# Reading a minibinder interface on an HPF/RaiA protein

A glutamate stands out at this site, carrying a negative charge on a β-strand that runs on through alternating nonpolar and polar residues. It belongs to the target, an HPF/RaiA family ribosome-associated protein from Aromatoleum sp. All structures here are computed, and each change in binding reflects how a structure prediction model scores that mutant's interface, with nothing measured.

Target sequence: MQLPLQIVFHGLDPSEAIEARIRAKVEKLETFHHGIMSCRVTVEQQRGHRNHDHRFNVRVDLHIPGHELAVNRNHDADVYVALRDAFNAAGRLLEDEVRQQRGAVKAHELPQHGRIARLDVDGGHGYIETPTGEEVYFSRENVIEPPFENIEVGAEVQFLLEPGKNTLLARRVTVGKHEFGA

Starting 63-residue binder: MKITEKDKELIVELDSGRIIRIPAPDEDDYDYSIRLDEEKHLLSWTLETEDGIYEGTVTYEEN

Computed backbone of the complex, before any changes:
């Protein structure tokens, strides 16, 4: 992890035991997900709130490329249970993200179709609109044919999605009038 | 993103300054899981309450 783990306590004194447990949980997350950019853990004890005098809340905020994840979990008497539950939930969200990216990578090996929706000629990039309405970024360097300068808005294109990126990026962009499945 | 619990709402403020308001149950203690997909401009949530589970998604416009 690039760093910095932030640990914040509200409504209770900072605890080295709790901090050590949090650091261990974060290290475990990092063994399964190498792309975690930052993590903040907030531990709060709520007092006098609806007869939950010892209610603990643990919030875990994660930044990964292209995504932010946040979970909280509560427990009436045991902050370590709230910690466990929060980090289990965070781990599940991270695991779901990896699985979705793997599915997208498999789909990315198949040609996609779309139309040029926007071009920034001076900036050397543009956007392709897919039949589902998604916009996919491409740059001059991603174009196979014709040269980027000869591409017009509205042109039908084929492309491959760039695998593993936070942003939808097109590669091997080729202008074509061929209708698939016609 | 910053998440603030306010009367019957979760307020999610994105780094861009965009604010998304999630209707929350009239309960003080609920668990949540929130995912922001910046590429798809999609916010997803699960709120776990005494009354049950509230799930939702919203796609916000590009800026």
């Amino acid at each position: 992890m690039q760093l910095p783990l932030q640990i914040v306590f509200h409504g209770l004194d900072p605890s080295e035991a709790i901090e050590a447990r949090i650091r261990a949980k974060v290290e475990k997350l990092e063994t399964f997900h190498h792309g975690i950019m930052s993590c903040r853990v907030t531990v709060e004890q709520q007092r006098g709130h609806r007869n939950h005098d010892h209610r603990f809340n643990v919030r875990v905020d994660l930044h990964i490329p292209g995504h932010e994840l946040a979970v909280n979990r509560n427990h009436d008497a045991d902050v370590y249970v709230a910690l466990r539950d929060a980090f289990n939930a965070a781990g599940r969200l991270l695991e779901d993200e990896v699985r979705q990216q793997r599915g997208a990578v498999k789909a990315h090996e198949l040609p996609q179709h779309g139309r040029i929706a926007r071009l920034d000629v001076d900036g050397g990039h543009g956007y392709i609109e897919t039949p589902t309405g998604e916009e996919v970024y491409f740059s001059r360097e991603n174009v196979i044919e014709p040269p980027f300068e000869n591409i017009e808005v509205g042109a039908e294109v084929q492309f491959l999605l760039e695998p593993g990126k936070n942003t939808l990026l097109a590669r091997r962009v080729t202008v074509g009038k061929h209708e698939f499945g016609a | 993103m910053k998440i603030t619990e306010k009367d019957k709402e979760l307020i999610v403020e994105l780094d861009s300054g965009r604010i998304i308001r999630i209707p929350a149950p009239d309960e003080d203690d609920y668990d949540y899981s929130i995912r922001l997909d910046e590429e798809k401009h999609l916010l997803s949530w699960t709120l776990e309450t005494e009354d049950g589970i509230y799930e939702g998604t919203v796609t916000y416009e590009e800026n």

The glutamate is target E68. Binder strand 4 lies alongside it, with binder residues 32, 34, 36 and 38 pairing backbone to backbone with target N72, A70, E68 and G66. Each mutant is made from and compared with the template, the best design so far. Substitutions always refer to the binder.

## 1. D37→L

What does D37→L, on strand 4, do? Predicted affinity is lower, so the template stays. Leucine still rests against target H67 but cannot make aspartate's hydrogen bond to it. Binder Y30 also loses its backbone bond to target N74, and new packing of binder S33 on target L93 apparently fails to compensate.

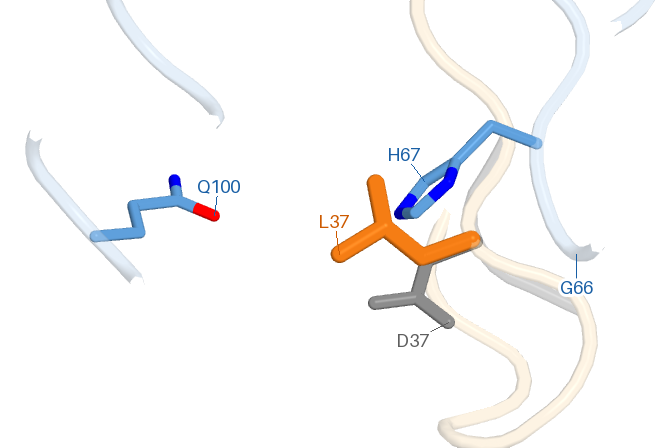
D37→L beside target G66, H67 and Q100, with the old side chain gray, the new one orange and target residues blue. Each close-up shows one of several predicted models, with close polar atoms joined by dashes; only those that persist from model to model count as bonds in the text.

## 2. I34→Y

How does I34→Y, midway along strand 4, fare? It ranks far worse and is dropped. Isoleucine pairs through its backbone with target A70, whereas the tyrosine mutant cannot be placed reliably on the target. The ring may be too bulky, though no dependable structure shows this.

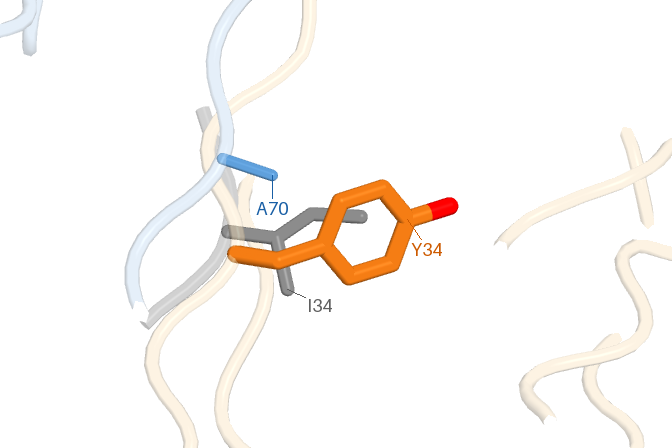
I34→Y with target A70.

## 3. Y30→F

What follows from Y30→F, in the loop before strand 4? The mutant ranks about the same and is not kept. The backbone bond to target N74 survives and another forms to N72, while binder S33 loses its bond to target R73. The tyrosine hydroxyl seems dispensable.

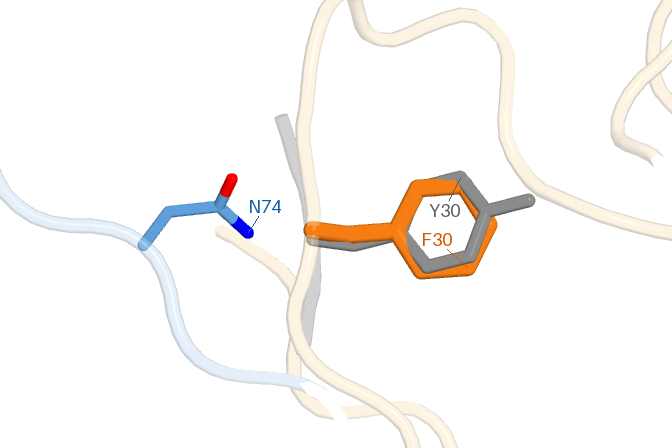
Y30→F near target N74.

## 4. I3→V and I34→T

How do I3→V on strand 1 and I34→T fare together? The pair is inferior by the score and is discarded. V3 keeps its backbone bond to target R59 and now touches A70, while T34 keeps the pairing with A70 and adds a hydrogen bond. The binder shifts, and its E5 and R35 reach target N72 and H67. These added contacts do not explain the decline, and neither substitution can be blamed alone.

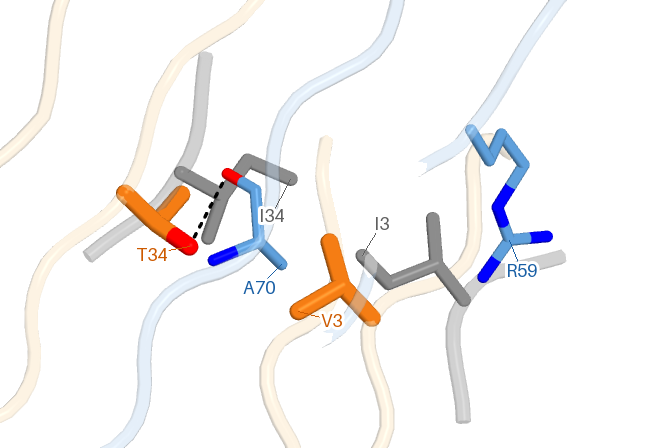
I3→V and I34→T with target R59 and A70.

## 5. I34→L

What about I34→L? Predicted affinity is essentially unchanged, so isoleucine stays. Leucine makes the same backbone pairing with target A70. With the tyrosine result, this suggests that a medium aliphatic side chain suits the position, whichever way it branches.

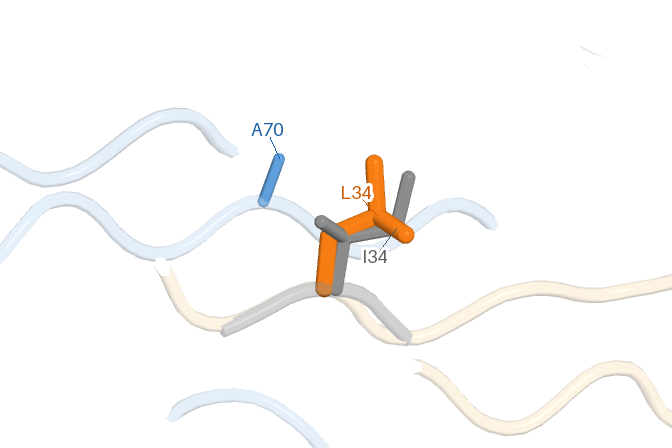
I34→L opposite target A70.

## 6. Y32→W

What does Y32→W, on strand 4, do? The mutant is a better predicted binder and becomes the template. Tyrosine lies against target V71 and N72, and tryptophan extends that coverage to R59 and A70. Strand pairing with N72 holds, although an additional backbone bond to it goes, and binder D29 gains contact with target N74. The broader ring probably helps by covering more surface.

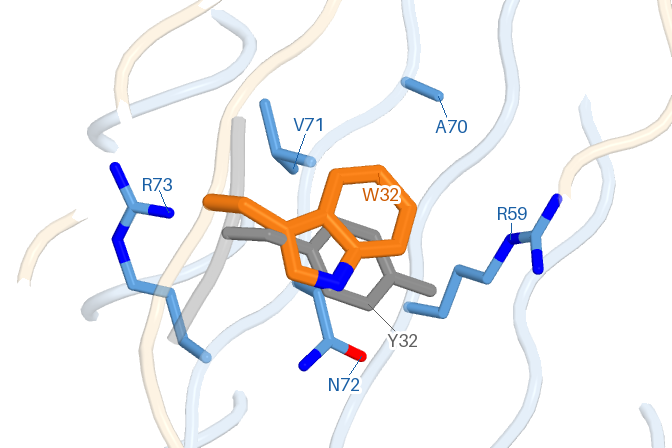
Y32→W among target R59, A70, V71, N72 and R73.

## 7. D31→N and L36→H

How does strand 4 take D31→N with L36→H? The mutant ranks level with the template, which stays. N31 reproduces aspartate's packing on target R73 and its hydrogen bonds to N74, so the charge appears unnecessary. H36 keeps the backbone pairing with target E68 but trades packing for a hydrogen bond. New bonds from binder W32 and E38 to target N72 and H63 bring no net gain.

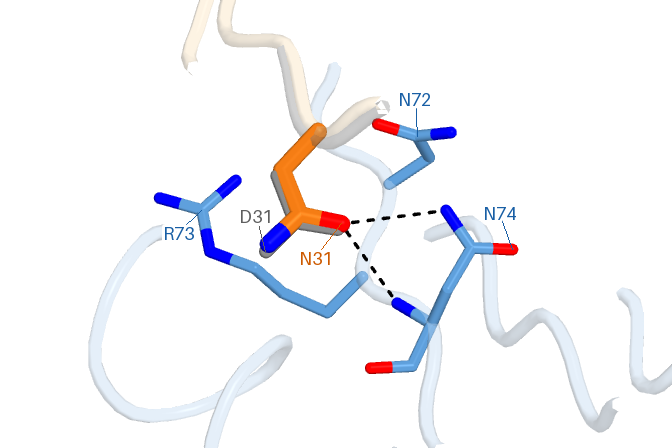
D31→N beside target N72, R73 and N74.

## 8. M1→A

What happens with M1→A at the binder's N-terminus? It is a poorer predicted binder and is set aside. Alanine keeps the backbone bond to target E68 but loses methionine's packing against it. The binder shifts, and its E5 bonds to target N72. The long side chain likely helps seat this end.

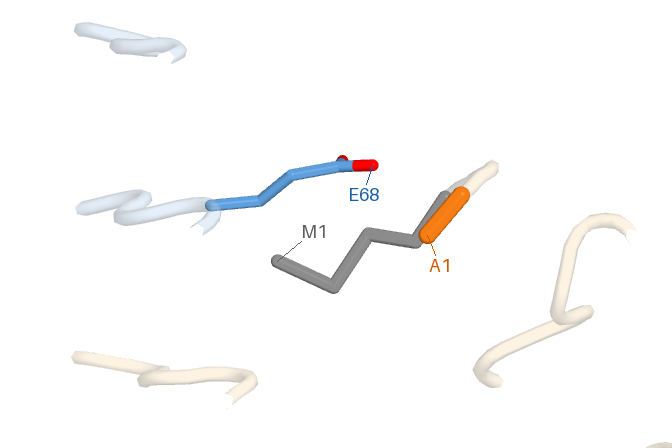
M1→A next to target E68.

## 9. E39→L

Does E39→L, in the loop after strand 4, matter? Predicted affinity holds steady, and the template is unchanged. Both residues only graze target G66, which probably leaves their chemistry little to act on.

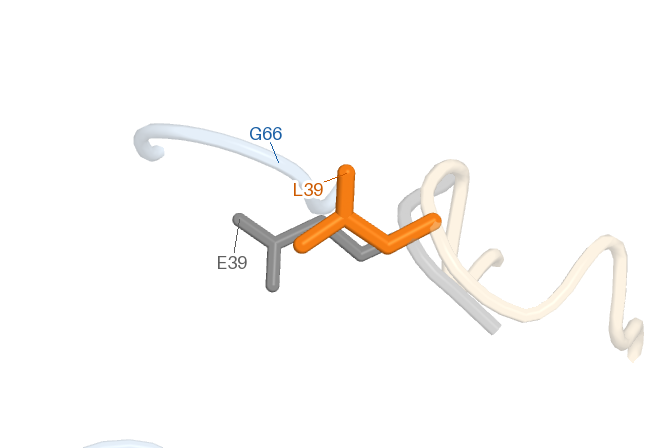
E39→L near target G66.

## 10. R35→K and D37→A

How do R35→K and D37→A fare on strand 4? They rank worse and are not carried forward. Lysine preserves arginine's packing on target L69, salt bridge with E97 and hydrogen bond to Q100, and also touches H67. A37 still touches H67 but no longer hydrogen-bonds to it. That loss echoes D37→L and is a plausible cause, though the pair does not isolate it.

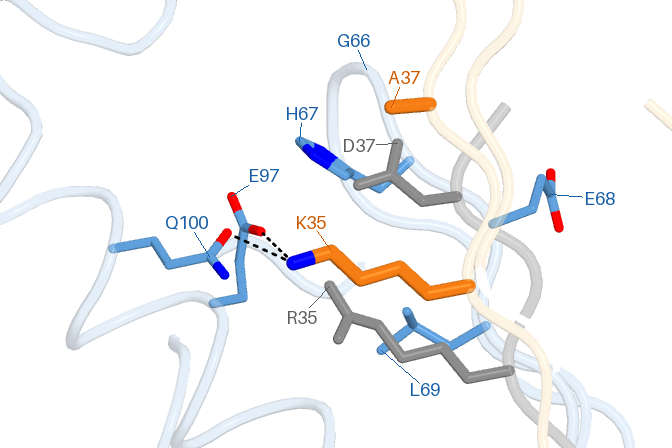
R35→K and D37→A with target H67, L69, E97 and Q100.

## 11. R35→N and E38→D

What comes of R35→N with E38→D, just past strand 4? Predicted affinity is lower, so the template stands. N35 stays on target L69 and bonds to H67, but gives up E97 and Q100. D38 keeps its backbone pairing with target G66, loses the packing there, and still holds a negative charge near E68. The binder shifts, and either shortened side chain could be responsible.

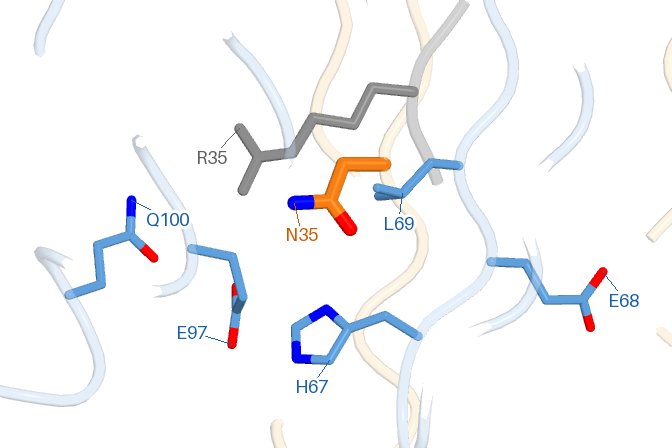
R35→N with target H67, L69, E97 and Q100.

## 12. R35→H and I53→K

How does R35→H fare with I53→K on strand 6? The mutant is superior by the score and becomes the template. H35 gives up target E97 and Q100, hydrogen-bonds to H67, and lies against both H67 and L69. Neither residue at position 53 touches the target consistently.

As the binder shifts, its D29 moves away from the like-charged target D76, its E48 loses a salt bridge with target R73, and its D37 stops bonding to H67. The histidine ring may pack better than asparagine while taking over D37's bonding role, but an indirect effect of K53 remains possible.

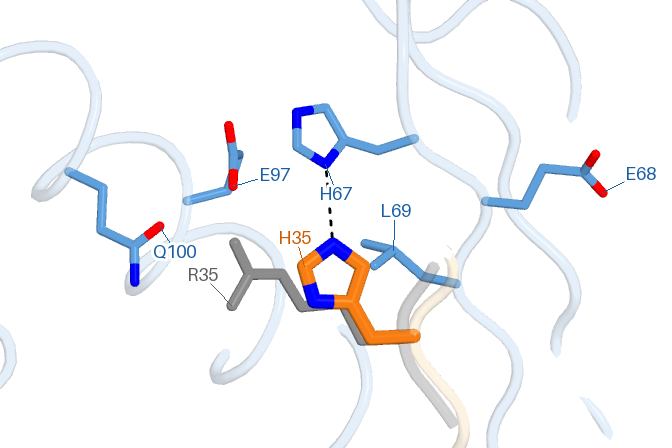
R35→H with target H67, L69, E97 and Q100.

## 13. V12→I and D31→M

What do V12→I on strand 2 and D31→M do? The mutant is far inferior by the score and is dropped. Position 12 has no lasting target contact either way. The binder docks differently, with M31 against target V71 and L93 in place of aspartate's contacts with R73 and N74. Lost hydrogen bonding is the likelier cause, although I12 could disturb the fold.

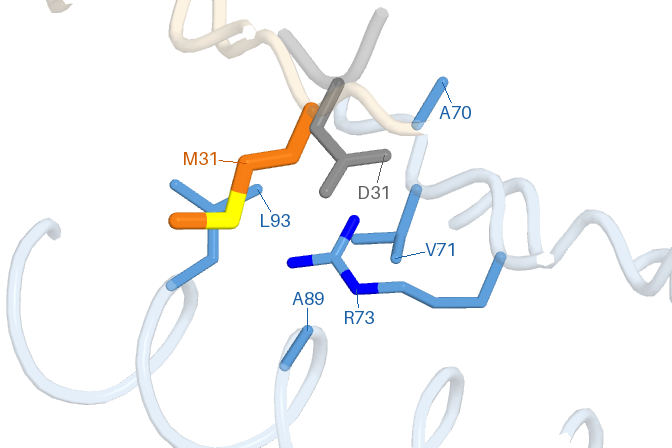
D31→M with target V71, R73, A89 and L93.

## 14. A24→I and E38→K

How do the loop substitutions A24→I and E38→K fare? Predicted affinity is higher, and this mutant becomes the template. K38 retains the pairing and packing with target G66, and replaces a like-charge encounter with packing and a salt bridge to E68. The binder shifts, bringing its H35 against target E97. Position 24 makes no consistent contact before or after, so charge reversal is the likely explanation, though it is not tested alone.

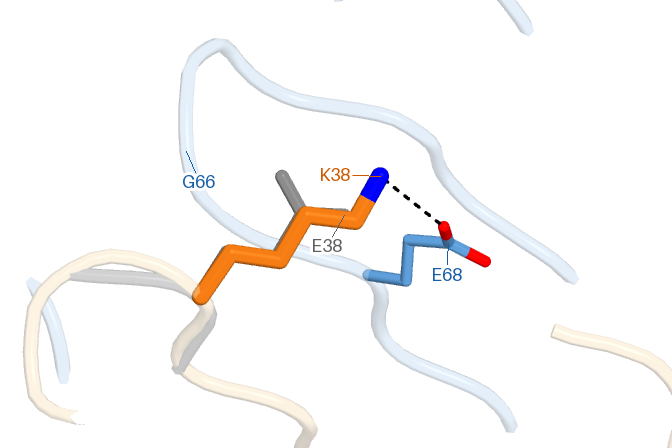
E38→K beside target G66 and E68.

## 15. S33→Q and Y60→H

What results from S33→Q on strand 4 with Y60→H on strand 6? The mutant ranks worse, leaving the template in place. Q33 keeps the bond to target R73 and adds packing on V71 and L93, while H60 loses tyrosine's faint contact with T132. The binder shifts, and its W32 and H35 lose packing on target V71 and E97. Glutamine may crowd the interface, but H60 could contribute too.

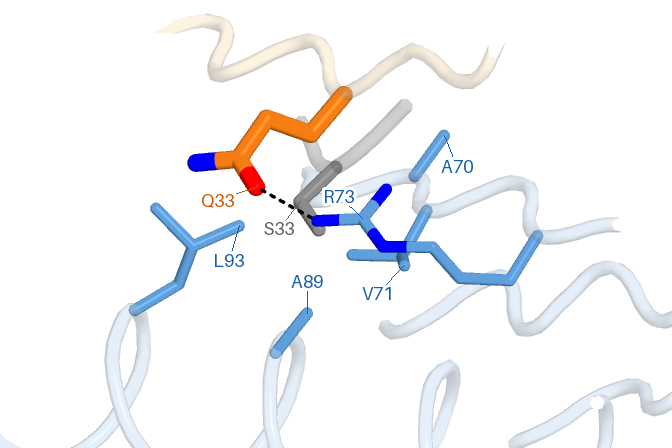
S33→Q with target V71, R73 and L93.

## 16. M1→K and D29→Y

How does M1→K fare with D29→Y, in the loop before strand 4? The mutant is a much poorer predicted binder and is discarded. K1 loses both of methionine's contacts with target E68, despite its complementary charge. Y29 still lies against target R55 but cannot form a salt bridge. The binder shifts, its W32 gains bonds to target N72, and its D15 moves away from E68, yet the two losses apparently dominate.

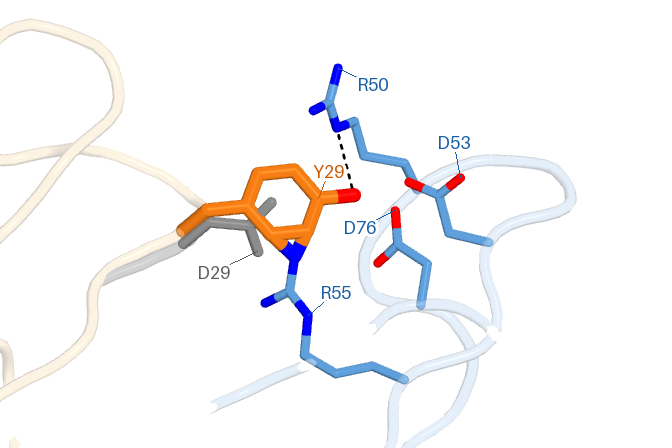
D29→Y with target R50, D53, R55 and D76.

## The resulting design

The best design is mutant 14, which carries A24→I, Y32→W, R35→H, E38→K and I53→K. It ranks far better than the start, and its interface is predicted with confidence.

Final binder: MKITEKDKELIVELDSGRIIRIPIPDEDDYDWSIHLDKEKHLLSWTLETEDGKYEGTVTYEEN

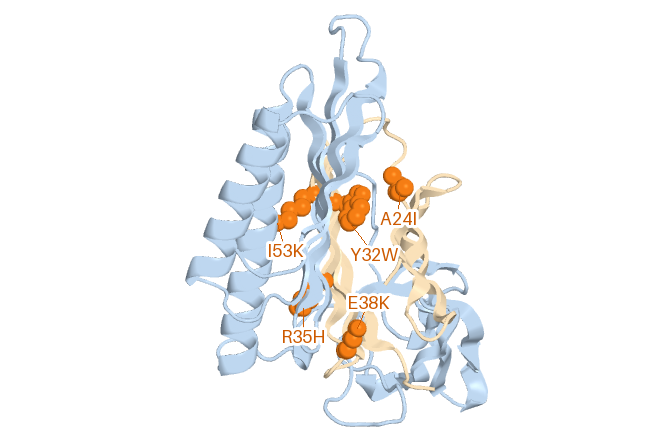
The final complex, with the target pale blue, the binder pale orange and side chains that differ from the start as orange spheres.

## What this target wants

The predictions favor a binder that pairs its backbone with target G66, E68, A70 and N72. Along that strand, they favor tryptophan at binder position 32 and isoleucine or leucine at 34. With less certainty, because the substitutions come in pairs, they favor aspartate or asparagine at 31, serine at 33, histidine at 35 against target H67 and L69, and lysine at 38 facing target E68.

Binder M1 and D37 are worth keeping, as is probably D29 for its salt bridge with target R55. The final model also places binder I20, W45 and V58 on target P131 and pairs binder R18 with target E134, though no mutant probes these positions.

The predictions argue against tyrosine at 34, alanine at 1 and leucine at 37, and more tentatively against methionine at 31 or an acidic residue at 38. Extra contacts alone are a poor guide, since several mutants gain them and still rank worse.